A binder at this site on the DUF3567 domain-containing protein from unclassified Betaproteobacteria faces a chemically mixed surface. Leucines, valines and a methionine sit among amides and charged side chains, spread over helices, strands and loops. Covering the nonpolar groups sheds water favorably, but any polar group buried along with them needs a new partner.

The target sequence is: MNVVFNSPYYQVLEYPEFNAFELVNHTRSTGALIQGEMASVLRANLQNLFAVDPTGEDVDEMIGGYEALMNLPVRYH

The starting binder, an antibody Fv, is: VH: EVKLQESGPSLVKPSQTLSLTCSVTGDSISRNQGSWIRQFPGNRLEYMGFVLPGGITNYNPSLKSRISITRDTSKNQYYLDLNSVTTEDTAVYYCANNNLEYWGQGTTVTVSS VL: DIELTQSPATLSVTPGNSVSISCRASQSLSFSNYEILLFWYQQKSHESPRLLIKYNTELESGIPSRFSGSGSGTDFTLSINSVETEDLAVYFCQQSPLLIPTFGGGTKLEIK

A model of the two together, with the target as the first chain:
């Protein structure tokens, strides 16, 4: 598990062994697990974005496009 | 209150493209997911796919070669295109919002010569 | 793909009695720090599906408390305490995405 990005608004975790990402919405305390073809698309989008030296706000905007998928409420332990 | 309404032809000939529109009122689709689901005779439900902001899509693998889901934020609409239809595509077609909480009324599409 | 198998396919009940509908997943629906992504829908004749239960156990707003969801891992249950005549419907379970969402085959509840 690698932390790809973390801001006050979103966290992006990569699970290379499963070809998966976890997207966390800090504001709503929700997340999503992205696998398969969608994970491949997200990886390409992240690679393109980081190739142009983005600001944190630029990354937040891109991850915000996936916000509708971040519907898994985090359980408190 | 969010409302979704499907529209399009009720009869499509085999090998043609089925095209449906989902009109959304009560909320903007600009930040939302739009989904398409169909229900076959005999009640079986099949999730077809979704579209996100920025045009990001995910499709049921069984439909991947034939399906296209798009959106137009200025019209507040989602669209479904299903190519090369057969009689097995005869179903009630629904659009739905995030988490499938709100569904349209559904539109019946018959594929027949 | 996660397959969902519902049983029974048809269930007949006298009003006032209680029933249970089973949904079995081909894989565990539990994921570490998250709620279980299992949902239950009611579909009455000539209507679209209506959400009853979200995250396995949470009643959707406006749904009577006689409906409840339970289970874990691969085995889940929708329970209806003291069935009413208005509960005549087909009931579906649904898993939401780690993958493409899938639905169970439905259980038709008939009222005697």
């Amino acid at each position: 598990m690698n932390v790809v990005f973390n801001s006050p608004y979103y966290q992006v975790l990569e699970y290379p062994e499963f070809n998966a990402f976890e997207l966390v919405n800090h504001t709503r305390s929700t997340g999503a697990l992205i696998q398969g073809e969608m994970a491949s698309v997200l990886r390409a989008n992240l690679q393109n974005l980081f190739a142009v030296d983005p600001t944190g706000e630029d990354v937040d905007e891109m991850i915000g496009g996936y916000e509708a998928l971040m519907n898994l409420p985090v359980r408190y332990h | 209150e969010v409302k979704l309404q499907e529209s399009g032809p009720s009869l499509v000939k085999p090998s043609q493209t089925l095209s449906l529109t989902c009109s959304v009122t009560g909320d903007s689709i600009s930040r939302n997911q739009g989904s398409w689901i169909r229900q076959f005779p005999g009640n079986r439900l099949e999730y077809m796919g979704f579209v996100l902001p920025g045009g990001i899509t995910n499709y049921n693998p069984s439909l991947k070669s034939r399906i296209s889901i798009t959106r137009d934020t200025s019209k507040n609409q989602y669209y479904l295109d299903l190519n090369s239809v057969t009689t097995e595509d005869t179903a009630v077609y629904y659009c739905a919002n995030n988490n499938l909480e709100y569904w349209g009324q559904g539109t019946t599409v018959t594929v027949s010569s | 793909d996660i397959e969902l198998t519902q049983s029974p396919a048809t269930l007949s009940v006298t009003p006032g009695n209680s029933v249970s509908i089973s949904c079995r997943a081909s894989q565990s629906l539990s994921f570490s720090n998250y709620e279980i992504l299992l949902f239950w829908y009611q579909q009455k004749s000539h209507e679209s599906p209506r959400l009853l239960i979200k995250y396995n156990t949470e009643l959707e707003s406006g749904i009577p408390s006689r409906f409840s969801g339970s289970g874990s891992g691969t085995d889940f249950t929708l329970s209806i305490n003291s069935v009413e005549t208005e509960d005549l419907a087909v009931y579906f379970c649904q898993q939401s995405p780690l993958l493409i969402p899938t639905f169970g085959g439905g259980t038709k509840l008939e009222i005697k």

Binder residues carry HC for the heavy chain or LC for the light chain, and residues without either label belong to the target. Numbering is sequential along each chain rather than by an antibody scheme. None of these binders has been made or tested, and all structures and binding effects are computed. The starting design, which has no reliably modelled position on the target, is the initial running best.

The first candidate changes LC Pro97 to Tyr in CDR-L3, and the predicted interaction with the target is about the same. The tyrosine only grazes the target's Leu33, and the uncertain starting pose gives no proline contacts to compare. So little of the ring is engaged that a neutral result is unsurprising. The starting design stays.

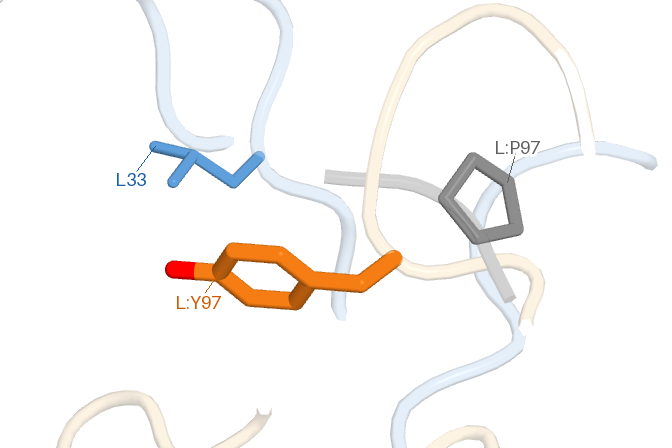
LC Pro97 to Tyr is shown with target Leu33, with the old side chain gray, the new one orange and target residues blue, as in all the close-ups. These views use one predicted model apiece and draw its polar contacts as dashes; the discussion ignores those that don't recur across predictions.

The HC Leu52 to Val candidate, altered in CDR-H2, is compared with the running best, and its predicted binding is worse. Valine is shorter and branches nearer the backbone, which could limit its reach. Neither design docks convincingly, however, so contacts cannot explain the loss. HC Leu52 is kept.

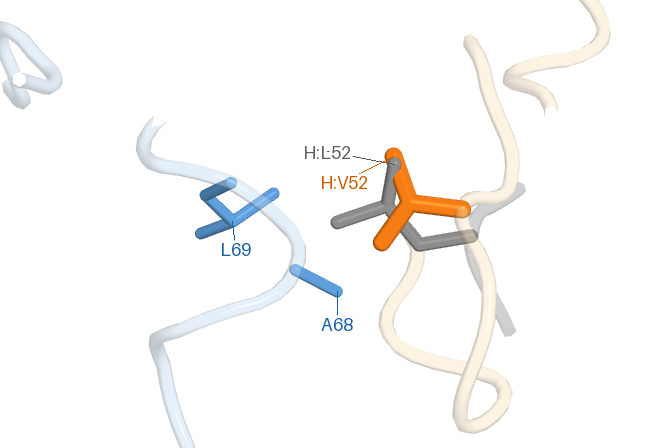
HC Leu52 to Val is shown near target Ala68 and Leu69, with the old binder laid onto the new pose.

All told, the candidate with LC Leu99 to Asp in CDR-L3 is predicted to bind more strongly. The complex now has a credible pose, yet the aspartate makes no consistent contact with the target. A carboxylate may suit an exposed loop position better than leucine, or may alter the loop's shape, but the contacts do not tell us. This becomes the running best.

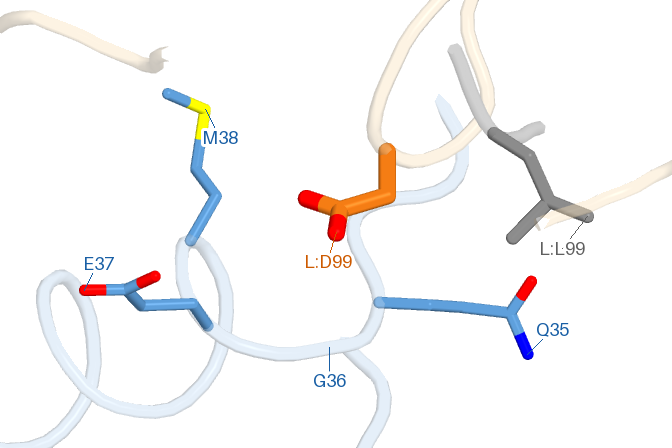
LC Leu99 to Asp is shown with target Gln35, Gly36, Glu37 and Met38.

With HC Arg31 to Phe in CDR-H1, the binder loses a great deal of predicted affinity. The arginine forms a salt bridge with the target's Glu67, whereas the variant has no dependable pose. Phenylalanine offers a carboxylate neither charge nor a hydrogen bond donor, so this pairing plausibly helps anchor the binder at this stage. The arginine stays.

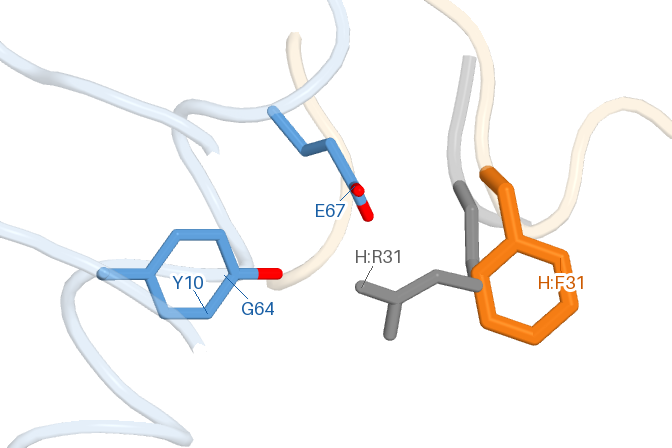
HC Arg31 to Phe is shown with target Tyr10, Gly64 and Glu67.

As a result of HC Asn98 to Ser in CDR-H3, predicted affinity falls. The asparagine only brushes the target's Ala68, and the serine is similarly peripheral to Ala68 and Asn71. The clearer change is next door, where HC Asn99 stops packing against the target's Asn71. HC Asn98 may therefore help position its neighbor, and it is retained.

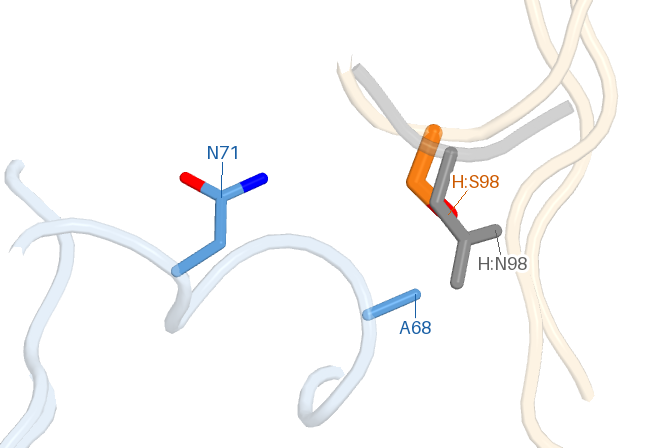
HC Asn98 to Ser is shown with target Ala68 and Asn71.

In the candidate combining HC Pro53 to Gly, LC Leu37 to Tyr, LC Tyr55 to Phe and LC Asp99 to Tyr, the modelled interaction is essentially preserved. HC position 53 in CDR-H2 gives up a faint contact with the target's Gly65, while LC position 37 in CDR-L1 rests on Leu72 with either side chain. In CDR-L2, removing the hydroxyl of LC Tyr55 costs a hydrogen bond to the Asn71 backbone, and the ring now lies against Asn71 and Leu72 instead of Leu72 and Pro73. LC Tyr99 gains both packing and a hydrogen bond with the target's Gln35. Gains and losses may cancel, but they cannot be separated here, and none of these substitutions is carried forward.

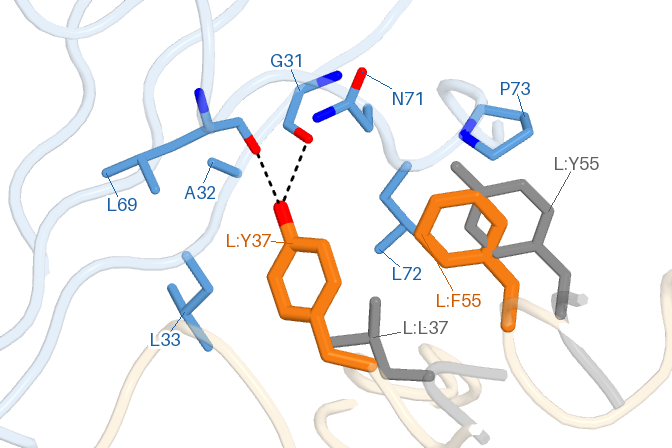
LC Tyr55 to Phe and LC Leu37 to Tyr are shown with target Gly31, Ala32, Leu33, Leu69, Asn71, Leu72 and Pro73.

Set against the running best, the LC Leu37 to Ala candidate is judged far better in predicted binding. The leucine packs against the target's Leu72, while alanine hardly reaches it, so added contact is not the reason. The smaller residue may let surrounding loops settle more favorably. That is a tentative inference, because the preceding combination accommodated tyrosine here with no net loss. LC Ala37 joins LC Asp99 in the running best.

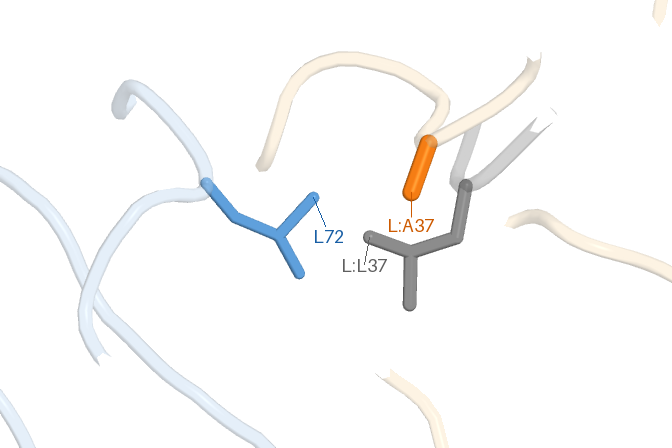
LC Leu37 to Ala is shown with target Leu72.

The next candidate brings LC Pro97 to Tyr onto this new background, and overall it is predicted to bind no differently. Proline lies against the target's Leu72, whereas tyrosine lies against Leu33. Nearby, LC Asp99 picks up packing with Gln35 and a hydrogen bond to its backbone. This looks like a trade of one hydrophobic contact for another, with no evident profit from the extra polar contact. The proline stays.

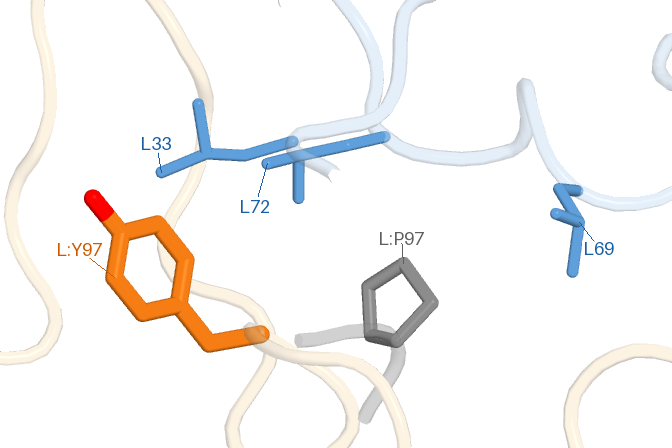
LC Pro97 to Tyr is shown with target Leu33, Leu69 and Leu72.

A candidate carrying HC Arg31 to Tyr, LC Phe31 to Leu, LC Asn33 to Asp and LC Ser96 to Val loses much of its predicted affinity. HC Arg31 by now only skims the target's Ala68, and its replacement finds no stable partner. In CDR-L1, LC Leu31 keeps the phenylalanine's contact with Leu33 but exchanges Glu22 for Tyr15. In CDR-L3, LC Val96 just reaches Asn71, where serine had no regular contact.

More striking, LC position 33 loses its main-chain hydrogen bond with the target's Arg75, and LC Glu35 loses both its main-chain bond and its packing with Pro73. A new hydrogen bond from HC Asn99 to Asn71 apparently does not compensate. Disrupted backbone pairing is a likely cause, although no single substitution can be blamed. All four are dropped.

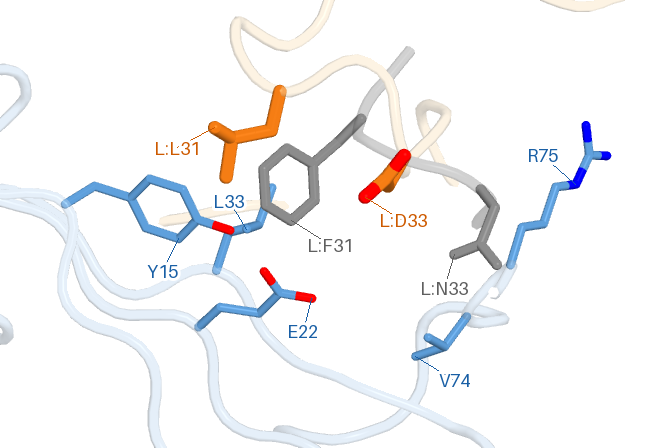
LC Phe31 to Leu and LC Asn33 to Asp are shown with target Tyr15, Glu22, Leu33, Val74 and Arg75.

Changing LC Tyr34 to Ile in CDR-L1 costs predicted affinity. The tyrosine hydrogen bonds to the target's Glu22 and packs against Glu22, Gly31, Leu72 and Val74. Isoleucine keeps much of that packing and adds Ala32, but loses Val74 and the hydrogen bond.

The neighbors shift too. LC Leu29 gains contact with Leu33, LC Asp99 gains Gln35, and LC Phe31 moves from Glu22 to Phe18, while LC Glu35 again loses its backbone bond and packing with Pro73. Hydrophobic bulk alone seems insufficient to hold this loop in register, and the tyrosine is kept.

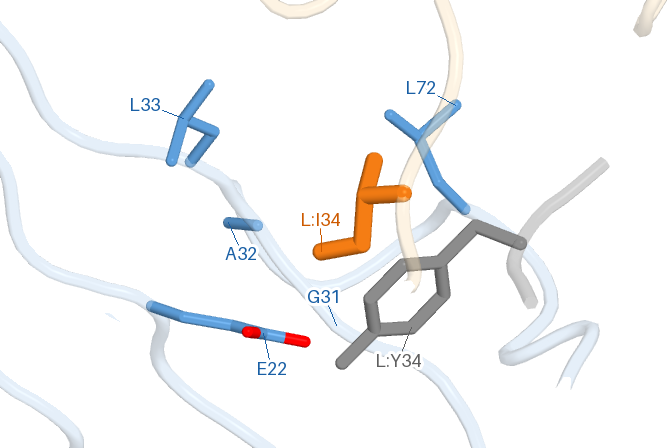
LC Tyr34 to Ile is shown with target Glu22, Gly31, Ala32, Leu33 and Leu72, with the old binder laid onto the new pose.

In the LC Leu98 to Ser candidate, altered in CDR-L3, the computed interaction is about as strong as before. The leucine's packing against the target's Leu33 gives way to a glancing serine contact with Gln35. That packing appears dispensable, perhaps because LC Phe31 also covers Leu33. The running best is unchanged.

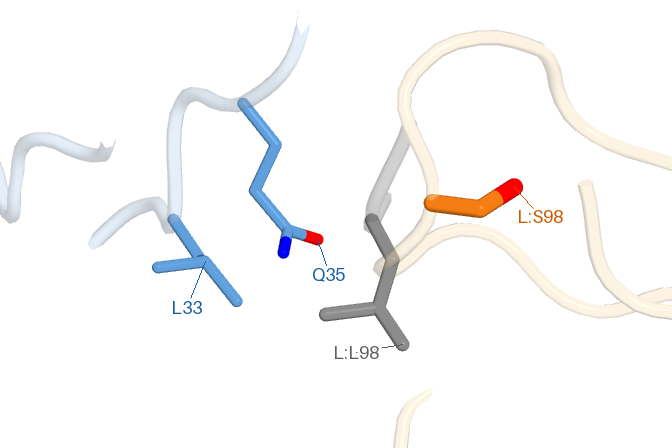
LC Leu98 to Ser is shown with target Leu33 and Gln35.

Another candidate joins HC Phe50 to Met, LC Ser30 to Glu, LC Pro97 to Tyr and LC Leu98 to Ser, and its predicted binding is better than that of the running best. In CDR-H2, flexible methionine covers the same helical Met38 and Leu69 of the target as phenylalanine did. In CDR-L1, glutamate forms a salt bridge with Arg75, where serine had no lasting contact. LC Tyr97 leaves Leu72 to pack against Leu33 and adds a backbone hydrogen bond with Gln35, while LC Ser98 gives up Leu33 and merely brushes Gln35.

The two CDR-L3 substitutions were each neutral alone, which makes the salt bridge an attractive explanation, but the methionine or a cooperative effect could also be responsible. All four enter the running best.

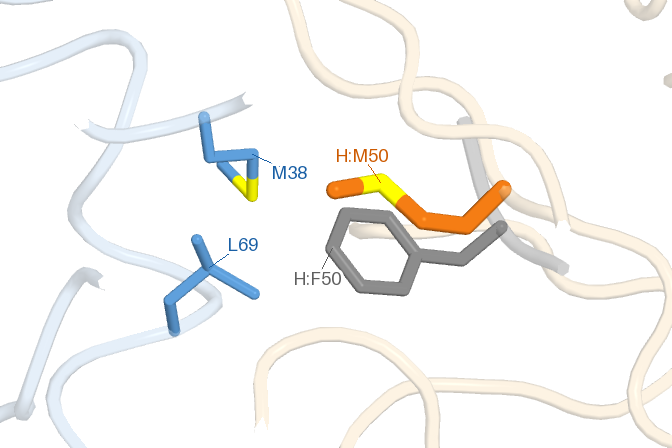
HC Phe50 to Met is shown with target Met38 and Leu69.

Taken together, HC Asn98 to Tyr, LC Asn33 to Glu, LC Tyr55 to Glu and LC Tyr97 to Asn give a candidate predicted to bind far more weakly. HC position 98 loses its slight touch on the target's Ala68, and LC Glu33 preserves the main-chain bond with Arg75. LC Glu55 retains only Pro73, surrendering the tyrosine's packing on Asn71 and Leu72 and its hydrogen bond to the Asn71 backbone. LC Asn97 is left just grazing Leu33 and Gln35.

New packing by LC Ala37 on Leu72 and LC Asp99 on Gly36 does not rescue the design. Replacing two aromatic rings with smaller polar groups beside leucines is probably costly, though the shares of the loss are unknown. None is retained.

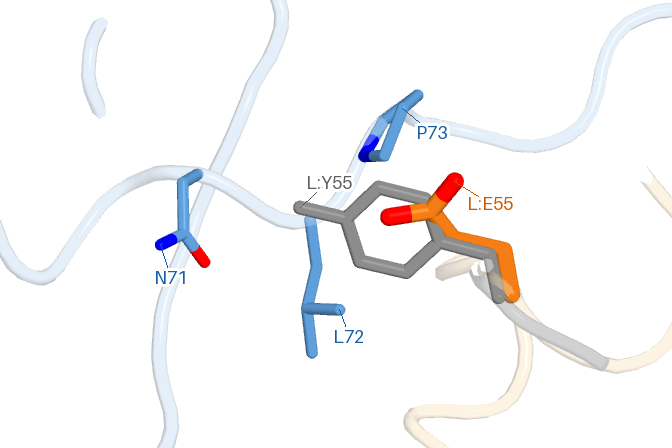
LC Tyr55 to Glu is shown with target Asn71, Leu72 and Pro73.

The LC Tyr34 to Asn candidate gives up a large amount of predicted affinity. In the running best, this tyrosine has its Glu22 hydrogen bond and its packing on Glu22, Gly31, Leu72 and Val74, plus a backbone hydrogen bond with Arg75. With asparagine, the binder cannot be placed reliably. An amide can hydrogen bond, but is presumably too short and polar to span this patch. The substitution is discarded.

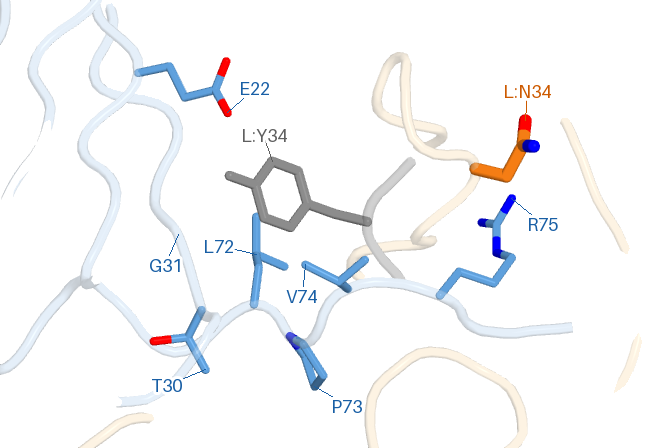
LC Tyr34 to Asn is shown with target Glu22, Thr30, Gly31, Leu72, Pro73, Val74 and Arg75, with the variant laid onto the earlier design's pose.

As a result of LC Tyr34 to Arg, predicted affinity drops sharply. The tyrosine's network is again replaced by an uncertain pose. Arginine has length and could in principle pair with the target's Glu22, but it would bring charge beside Leu72 and Val74 and close to Arg75. The isoleucine, asparagine and arginine results together suggest that this position needs both a broad nonpolar face and a well-placed donor. Tyrosine remains.

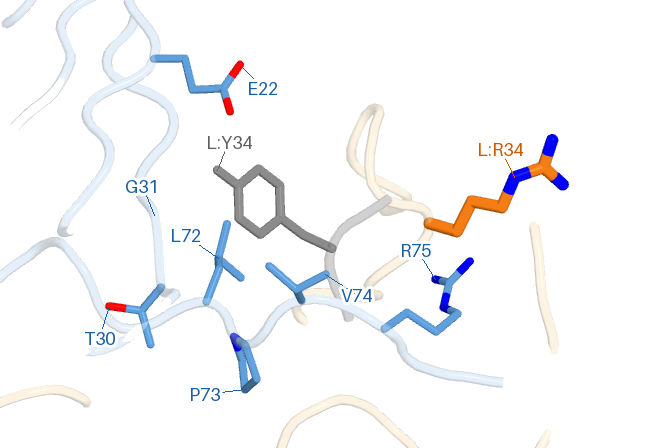
LC Tyr34 to Arg is shown with target Glu22, Thr30, Gly31, Leu72, Pro73, Val74 and Arg75, with the variant laid onto the earlier design's pose.

The best design overall carries HC Phe50 to Met, together with LC Ser30 to Glu, Leu37 to Ala, Pro97 to Tyr, Leu98 to Ser and Leu99 to Asp. It is predicted to bind far better than the start, with a confidently modelled interface.

Its sequence is: VH: EVKLQESGPSLVKPSQTLSLTCSVTGDSISRNQGSWIRQFPGNRLEYMGMVLPGGITNYNPSLKSRISITRDTSKNQYYLDLNSVTTEDTAVYYCANNNLEYWGQGTTVTVSS VL: DIELTQSPATLSVTPGNSVSISCRASQSLEFSNYEIALFWYQQKSHESPRLLIKYNTELESGIPSRFSGSGSGTDFTLSINSVETEDLAVYFCQQSYSDIPTFGGGTKLEIK

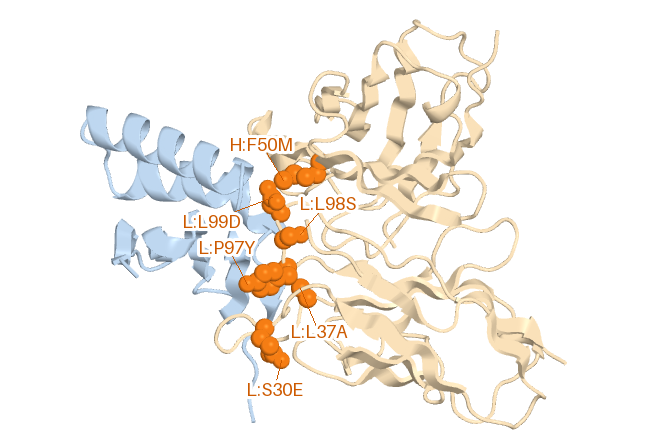
The whole final complex is shown with the target pale blue, the binder pale orange and the side chains that differ from the start as orange spheres.

The predictions favor a binder that grips the target from Asn71 to Arg75 with both side chains and backbone. Tyrosine is the clear preference at LC position 34, covering Leu72 and Val74 while hydrogen bonding to Glu22. LC Asn33 and LC Glu35 pair their main chains with Arg75 and Pro73, and the carboxylates of LC Glu30 and LC Glu35 meet the charge of Arg75. LC Tyr55 covers Asn71 through Pro73, and HC Asn99 also rests on Asn71.

Around this core, the models place aromatic LC Phe31 and LC Tyr97 over the target's Leu33. Hydrophobic HC Met50, HC Leu52 and HC Ile56 cover the helical patch of Met38, Tyr66 and Leu69, with HC Asn58 beside Met38. Alanine at LC position 37 and aspartate at LC position 99 are both favored over leucine, for reasons their direct contacts leave open.

The predictions argue against replacing LC Tyr34, disturbing the backbone pairing of CDR-L1 or, less certainly, trading the other interface tyrosines for smaller polar residues. They also favor keeping HC Arg31, HC Leu52 and HC Asn98, each of which outperformed its single replacement on an early background.